The binder covered a surface of the putative pre-16S rRNA nuclease from Verrucomicrobiota where nonpolar side chains and exposed backbone run along a strand, flanked by acidic loop residues and helices.

Target sequence: MSILSLDYGTKHIGLAISDETLSIAVPLDPLQAEPFGKFIGKLKETIRQFEVSLIIVGLPRNMDGSYGIAAEKVKQFVFKLRQWIQIPMEFQDERLSTKLADRLLTERGCHGKEKKRRIDSCAAAVVLQSYLDGLLLKEKKARSVV

Starting minibinder, 72 residues: HESEAERFRRIDRLIRWGRGLLKDSKGKFSADILRRLIEKFQRLYREATDPRQKRQLREIIRELRRRLAEVQ

Backbone model:
């Protein structure tokens, strides 16, 4: 059982997958967003391959914490996606996932064209790791309640 | 306690997961991710008792190490 994250983009959709212990978020190759039918086919193949039980979709926020046009596009994308995919889908509220992905890749010595190729799925991995860390915190709180 | 059959099935699922990961990723993983994955599969190799699973796990570890060497 694995959790898949999507980082929506108009041209490419970043992917990341969790391990079975829900501790490691690993980036996968991104998918082309268009045409939608081809994207759905490849997404279903990924779901089957990793036995995905939950999909997390990053919901971008402006620097001031508000939701804008980017968030609306993501919501519309997920609304359409739910018509074709029966796996549960949740939003992961995020801020600056692409900037953090950019910083992490730069810190690792990744620049230029290589960074551009990797940043979408690195952003998806950042979102997924944030979700997994939050899940662990909820699990710890549940164990502390008598 | 996990039975022998439960362990076999769990390791088989993780082998499929690891193979899918290597198949569906043409991009470079970070060295940190690769080291964590290698450690994970090395632990599975030590747990496995089935010779076929041990061979499959060695193949996954070998590929991960090859990729780690590339991110020098």
């Amino acid at each position: 059982m694995s959790i898949l994250s999507l980082d929506y983009g108009t041209k490419h959709i970043g992917l990341a997958i969790s391990d079975e212990t829900l501790s490691i978020a690993v980036p996968l190759d991104p998918l082309q967003a268009e045409p939608f039918g081809k994207f759905i086919g490849k997404l279903k193949e990924t779901i089957r391959q990793f036995e995905v039980s939950l999909i997390i979709v990053g919901l971008p926020r402006n620097m001031d914490g508000s939701y804008g046009i980017a968030a609306e596009k993501v919501k519309q994308f997920v609304f359409k996606l739910r018509q074709w995919i029966q796996i549960p889908m949740e939003f992961q509220d995020e801020r600056l996932s692409t900037k953090l992905a950019d910083r992490l890749l730069t810190e690792r010595g990744c620049h230029g064209k290589e960074k551009k190729r990797r940043i979408d799925s690195c952003a998806a991995a950042v979102v997924l790791q944030s979700y997994l860390d939050g899940l662990l915190l909820k699990e710890k709180k549940a164990r502390s309640v008598v | 306690h996990e039975s022998e059959a439960e362990r076999f099935r769990r390791i088989d699922r993780l082998i499929r997961w690891g193979r899918g990961l290597l198949k569906d990723s043409k991009g470079k993983f970070s060295a940190d991710i690769l080291r964590r994955l290698i450690e994970k599969f090395q632990r599975l190799y030590r747990e496995a008792t089935d010779p076929r699973q041990k061979r499959q796990l060695r193949e996954i570890i070998r590929e991960l190490r090859r990729r780690l060497a590339e991110v020098q």

All structures and binding effects described here were computed, and none was measured at the bench. Each step made one or two substitutions in the baseline, the best binder up to that point.

The first step put serine in place of both Lys23 and Gly27, and predicted binding stayed about level. Ser27 kept the backbone hydrogen bond to the target's Asp29 and added two more to that residue, while Ser23 made no lasting contact. However, the binder's Lys26 lost its bond to Asp29 and its Asp24 drew near that like charge, possibly cancelling the gain. Neither serine was kept.

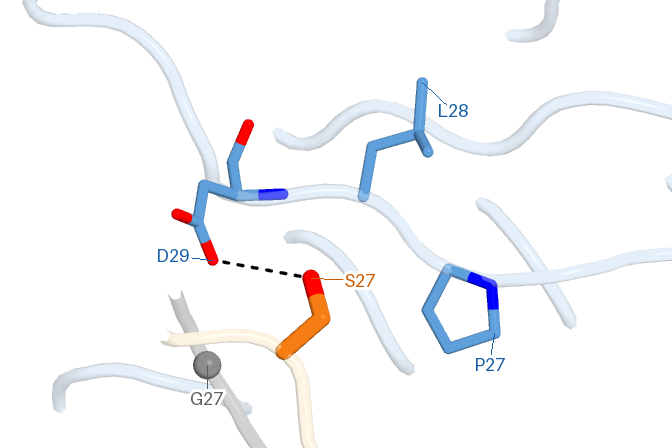
Serine (orange) in place of Gly27 (gray), with the target's Pro27, Leu28 and Asp29 in blue. Each close-up shows one of several predicted models, with close polar atoms joined by dashes; the text follows the consensus of the predictions, so the two can differ.

Methionine in place of Phe29 was predicted to strengthen binding greatly. In the binder's loop, phenylalanine had rested against the target's Val26 and Pro27. Methionine touched only Val26, but the binder's Ser25 gained a hydrogen bond to the backbone of Pro27. A flexible nonpolar chain may have let the loop settle better than a rigid ring did. Met29 entered the baseline.

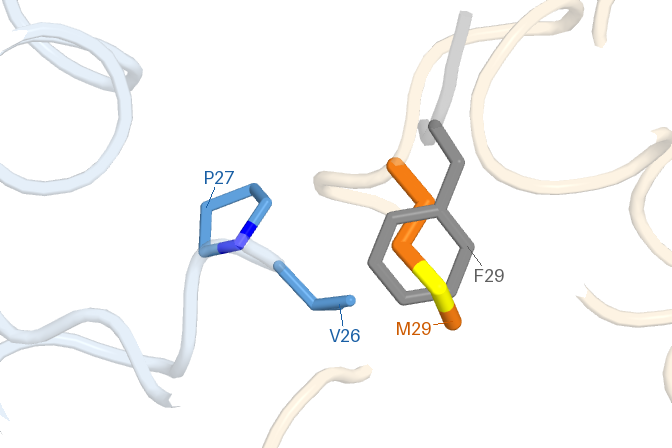
Methionine in place of Phe29, beside the target's Val26 and Pro27.

Valine in place of Leu21, in the first helix, strengthened predicted binding. Its contact moved from the target's Val26 to Phe50, and the binder's Ile33 regained the target's Pro27. The shorter side chain perhaps seated the helix more comfortably, and it was carried forward.

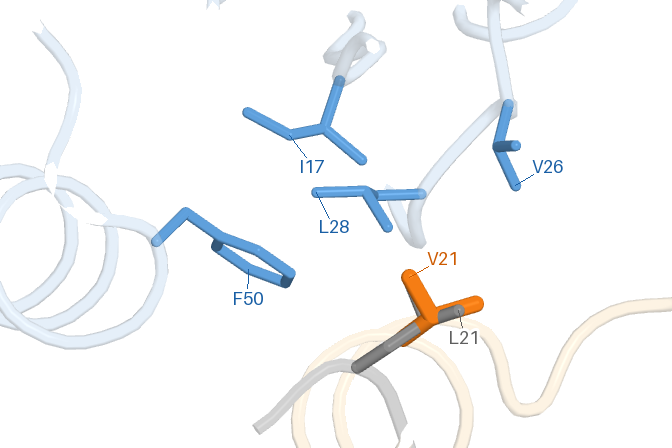
Valine in place of Leu21, near the target's Val26 and Phe50.

With phenylalanine in place of Ile33, in the second helix, binding was predicted to weaken sharply. Isoleucine had spanned the target's Val26 and Pro27, whereas the ring reached only Pro27. The binder's Trp17 and Ser25 each lost a hydrogen bond, suggesting that the bulk disturbed the wider fit.

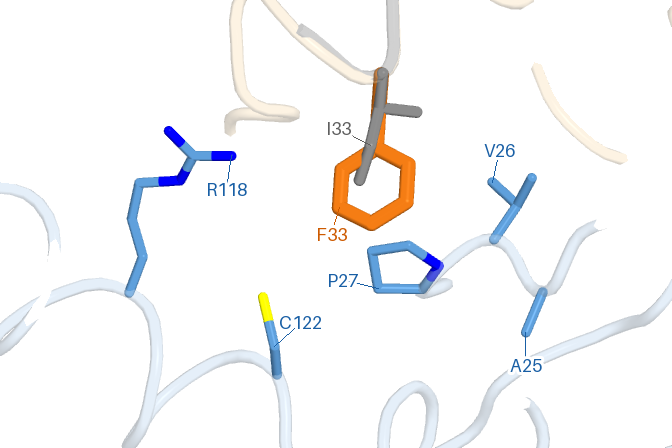
Phenylalanine in place of Ile33 near the target's Val26 and Pro27, with the old binder laid onto the new pose.

Lysine in place of Ile33 also weakened modelled binding severely. It made a hydrogen bond to the backbone of the target's Ala25 but gave up both nonpolar contacts. This patch seemed to suit neither a charge nor a large ring, and isoleucine stayed.

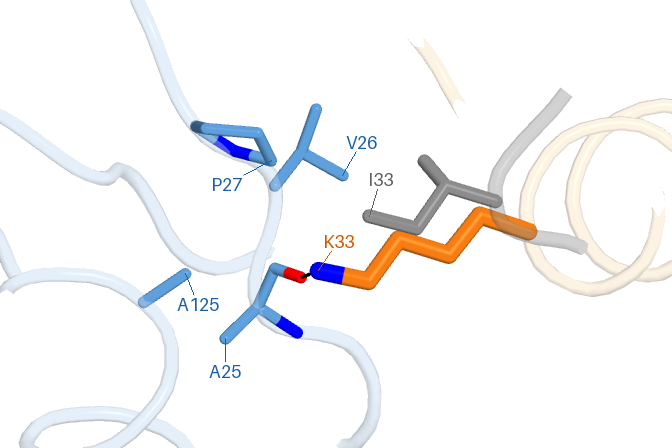
Lysine in place of Ile33, beside the target's Ala25, Val26 and Pro27.

Tryptophan in place of Lys28 left predicted binding much the same. This loop position exchanged a salt bridge with the target's Glu114 for packing against its Leu105 and Arg118. The trade was apparently even, and the baseline stood.

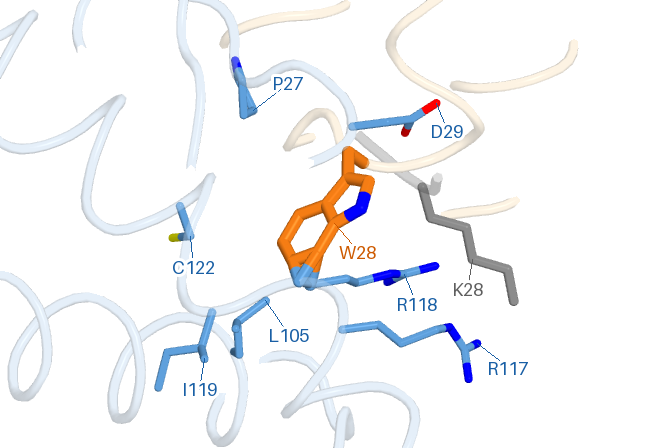
Tryptophan in place of Lys28, near the target's Leu105 and Arg118.

Arginine in place of Thr49 made no appreciable difference to computed binding and was set aside. Neither residue, in another binder loop, held any sustained contact with the target.

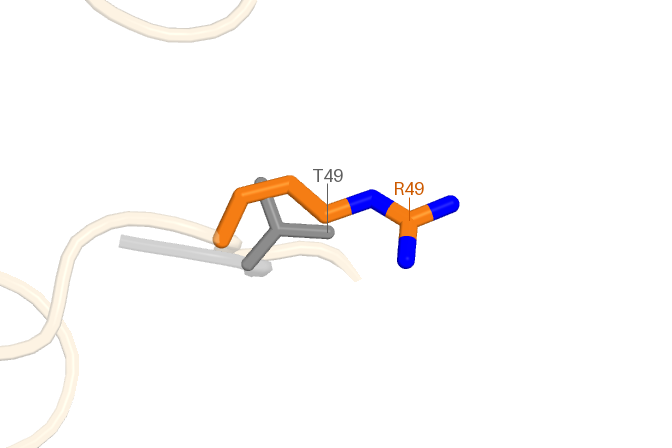
Arginine in place of Thr49, with no target residue near enough to draw.

Phenylalanine in place of Gly27 was predicted to weaken binding. The backbone bond to the target's Asp29 survived, and the ring added packing against its Asp29, Pro30, Arg118 and Ser121, so the contacts alone did not explain the loss. Since serine had been tolerated, the loop may have accommodated only small residues here. Glycine remained.

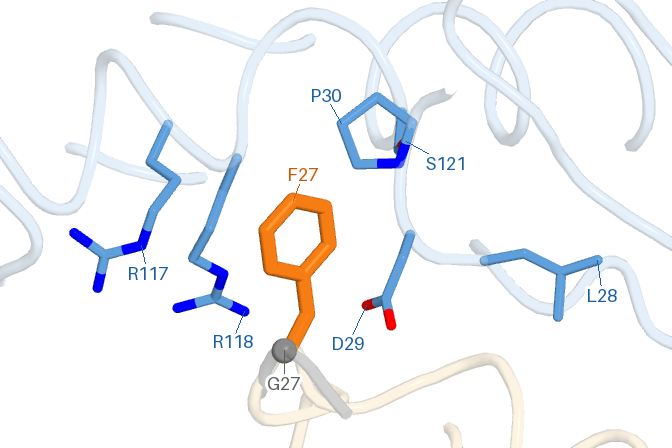
Phenylalanine in place of Gly27, among the target's Asp29, Pro30, Arg118 and Ser121.

The next step combined leucine in place of Ser25 with arginine in place of Lys26, and predicted binding became far weaker. Leucine lay against the target's Pro27 and Leu28 but, lacking a hydroxyl, lost serine's bond to the Pro27 backbone. Binder positions 24 and 26 both lost their backbone bonds to the target's Asp29. Damage to this network probably mattered, though neither substitution could be blamed alone. Both were dropped.

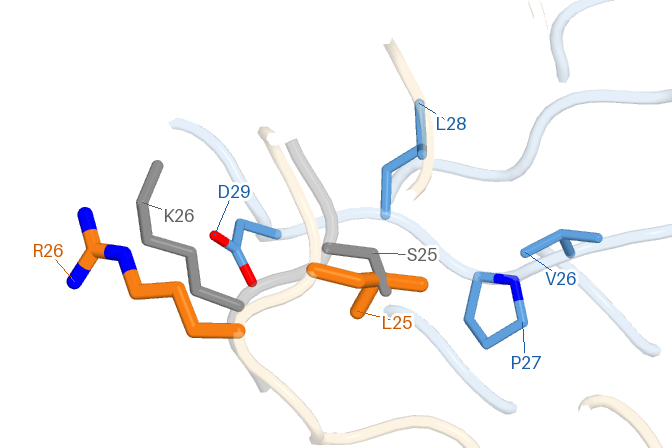
Leucine in place of Ser25 and arginine in place of Lys26, along the target's Val26 to Asp29.

Leucine in place of Asp24, with alanine in place of Ser30, was predicted to leave binding roughly unchanged. At the end of the first helix, Leu24 kept the backbone pairing with the target's Asp29 and added contact with its Phe50, while Ala30 in the loop settled against the target's Arg108. The extra packing brought no evident benefit, and the baseline held.

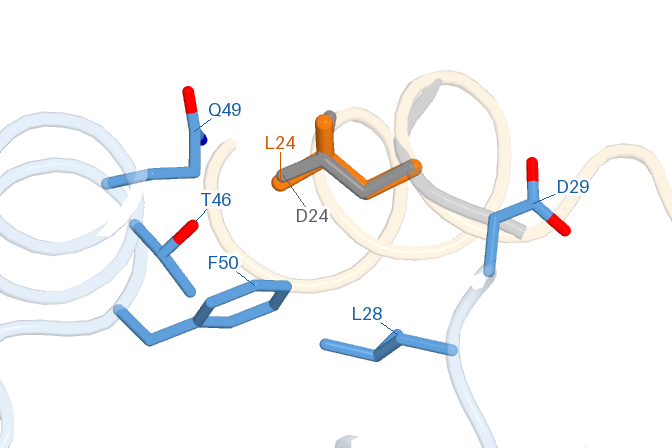
Leucine in place of Asp24, near the target's Asp29 and Phe50.

Alanine in place of Leu14 and arginine in place of Asp24 were together predicted to strengthen binding. Ala14, in the first helix, largely withdrew from the target's Glu20. Arg24 kept the backbone pairing, hydrogen-bonded to the target's Thr46 and Gln49, and lay against its Thr46 and Phe50. Arginine's reach and the removal of an acid near the target's Asp29 may have helped, but the alanine's share was not isolated. Both joined the baseline.

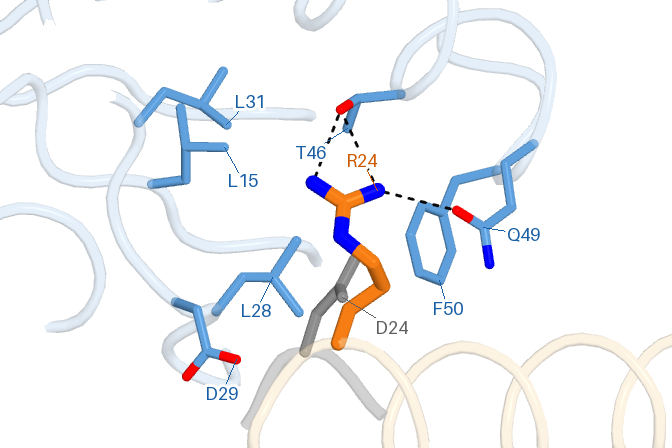
Arginine in place of Asp24, with the target's Asp29, Thr46, Gln49 and Phe50.

Lysine in place of Gly20 scarcely moved predicted binding. Glycine, in the first helix, had only grazed the target's Gln49 and Phe50, whereas lysine leaned on both and bonded to the Gln49 backbone. The cost of immobilizing a long side chain may have offset these contacts, and it was not adopted.

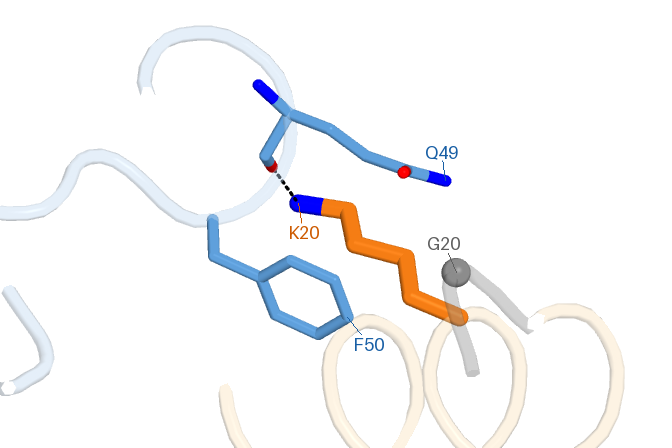
Lysine in place of Gly20, beside the target's Gln49 and Phe50.

With serine in place of Arg24, modelled binding held steady. Serine lost the target's Thr46 but preserved the contacts with its Asp29, Gln49 and Phe50, implying that arginine's length and charge were dispensable. The baseline retained Arg24.

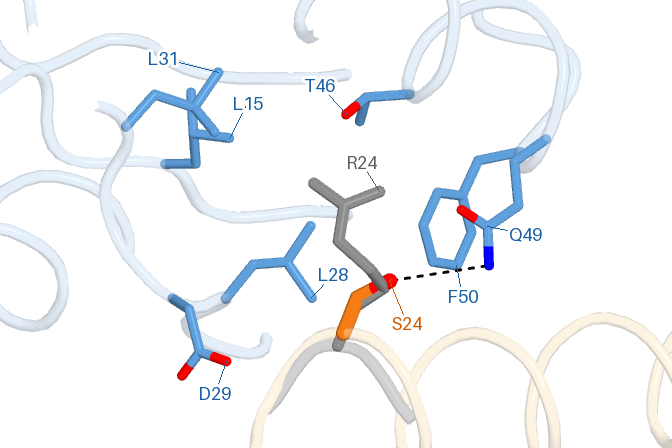
Serine in place of Arg24, with the target's Asp29, Thr46, Gln49 and Phe50.

Glutamine in place of Asp32, in the second helix, had little effect on predicted binding. A salt bridge with the target's Arg108 gave way to glancing contact with its Leu104 and Arg108, so that charge pair seemed to contribute little. Asp32 stayed.

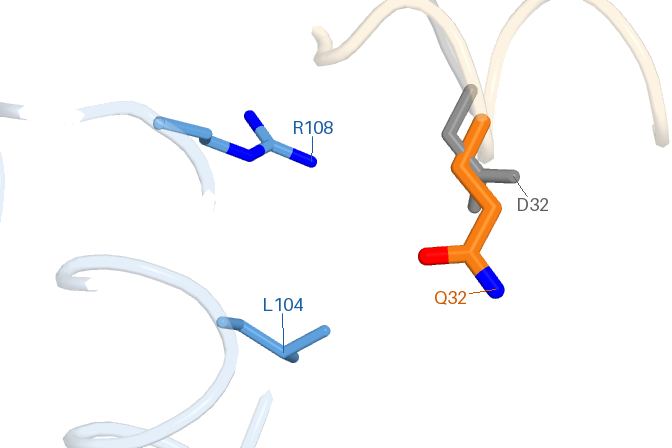
Glutamine in place of Asp32, near the target's Leu104 and Arg108.

Proline in place of Arg24, with glutamate in place of Met29, was predicted to weaken binding greatly. Proline, which has no backbone amide hydrogen, lost the pairing with the target's Asp29 and the contacts with its Thr46, Gln49 and Phe50. Charged glutamate hardly met the target's nonpolar Val26. The binder shifted, and its Ser25 and Lys26 lost their hydrogen bonds. Either substitution could have been responsible, and neither was kept.

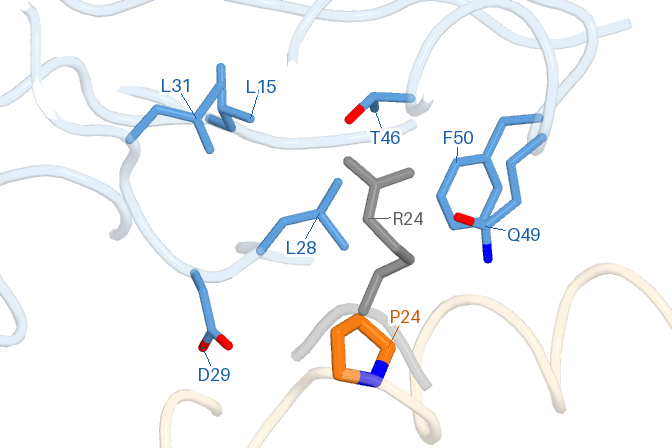
Proline in place of Arg24, near the target's Asp29, Thr46, Gln49 and Phe50.

Glutamate in place of Lys28 left computed binding about where it was. Lysine had only brushed the target's Arg118, while glutamate formed a salt bridge with it but also approached the target's Glu114. Attraction and repulsion plausibly balanced, and lysine remained.

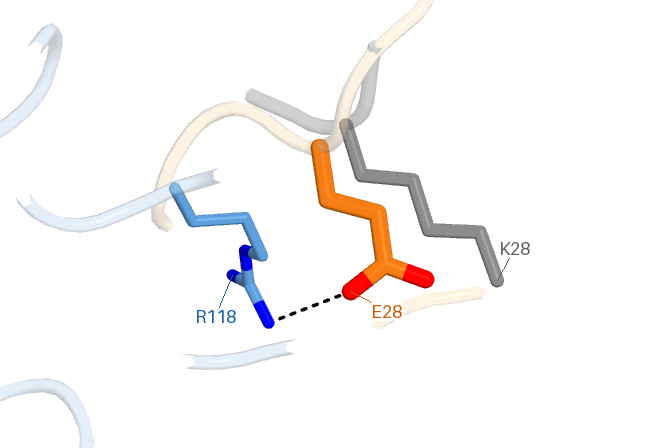
Glutamate in place of Lys28, beside the target's Arg118.

The best design carried Ala14, Val21, Arg24 and Met29, and was predicted to bind far more strongly than the start.

Final sequence: HESEAERFRRIDRAIRWGRGVLKRSKGKMSADILRRLIEKFQRLYREATDPRQKRQLREIIRELRRRLAEVQ

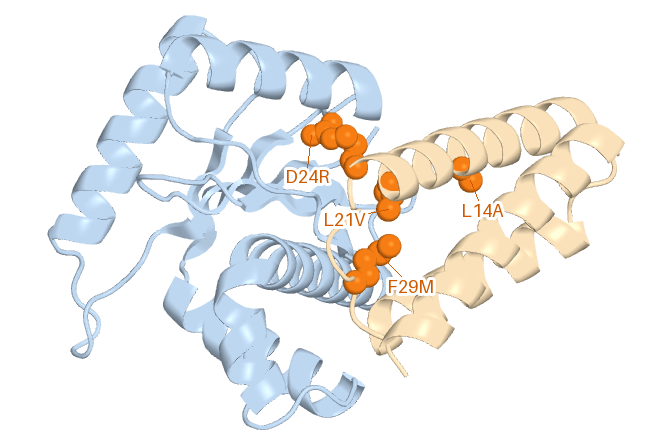
The final complex, with the target pale blue, the binder pale orange and side chains that differ from the start as orange spheres.

The predictions favored a binder that covered the target's Val26, Pro27 and Phe50 with well-fitted nonpolar side chains: compact valine at binder position 21, flexible methionine at 29 and branched isoleucine at 33. The binder's Trp17 and Leu37 extended that surface, and its Lys40 paired with the target's Asp19 and Glu20, although these three positions were never varied.

They also favored intact hydrogen bonds from binder positions 24 to 27 to the target's Pro27 and Asp29, with arginine or serine at 24, serine at 25 and a small residue at 27. Binder positions 20, 28, 32 and 49 tolerated the substitutions tried. The predictions argued against a large ring at 27 or 33, lysine at 33, and the paired substitutions that broke the loop's hydrogen bonds, including proline at 24 with an acid at 29.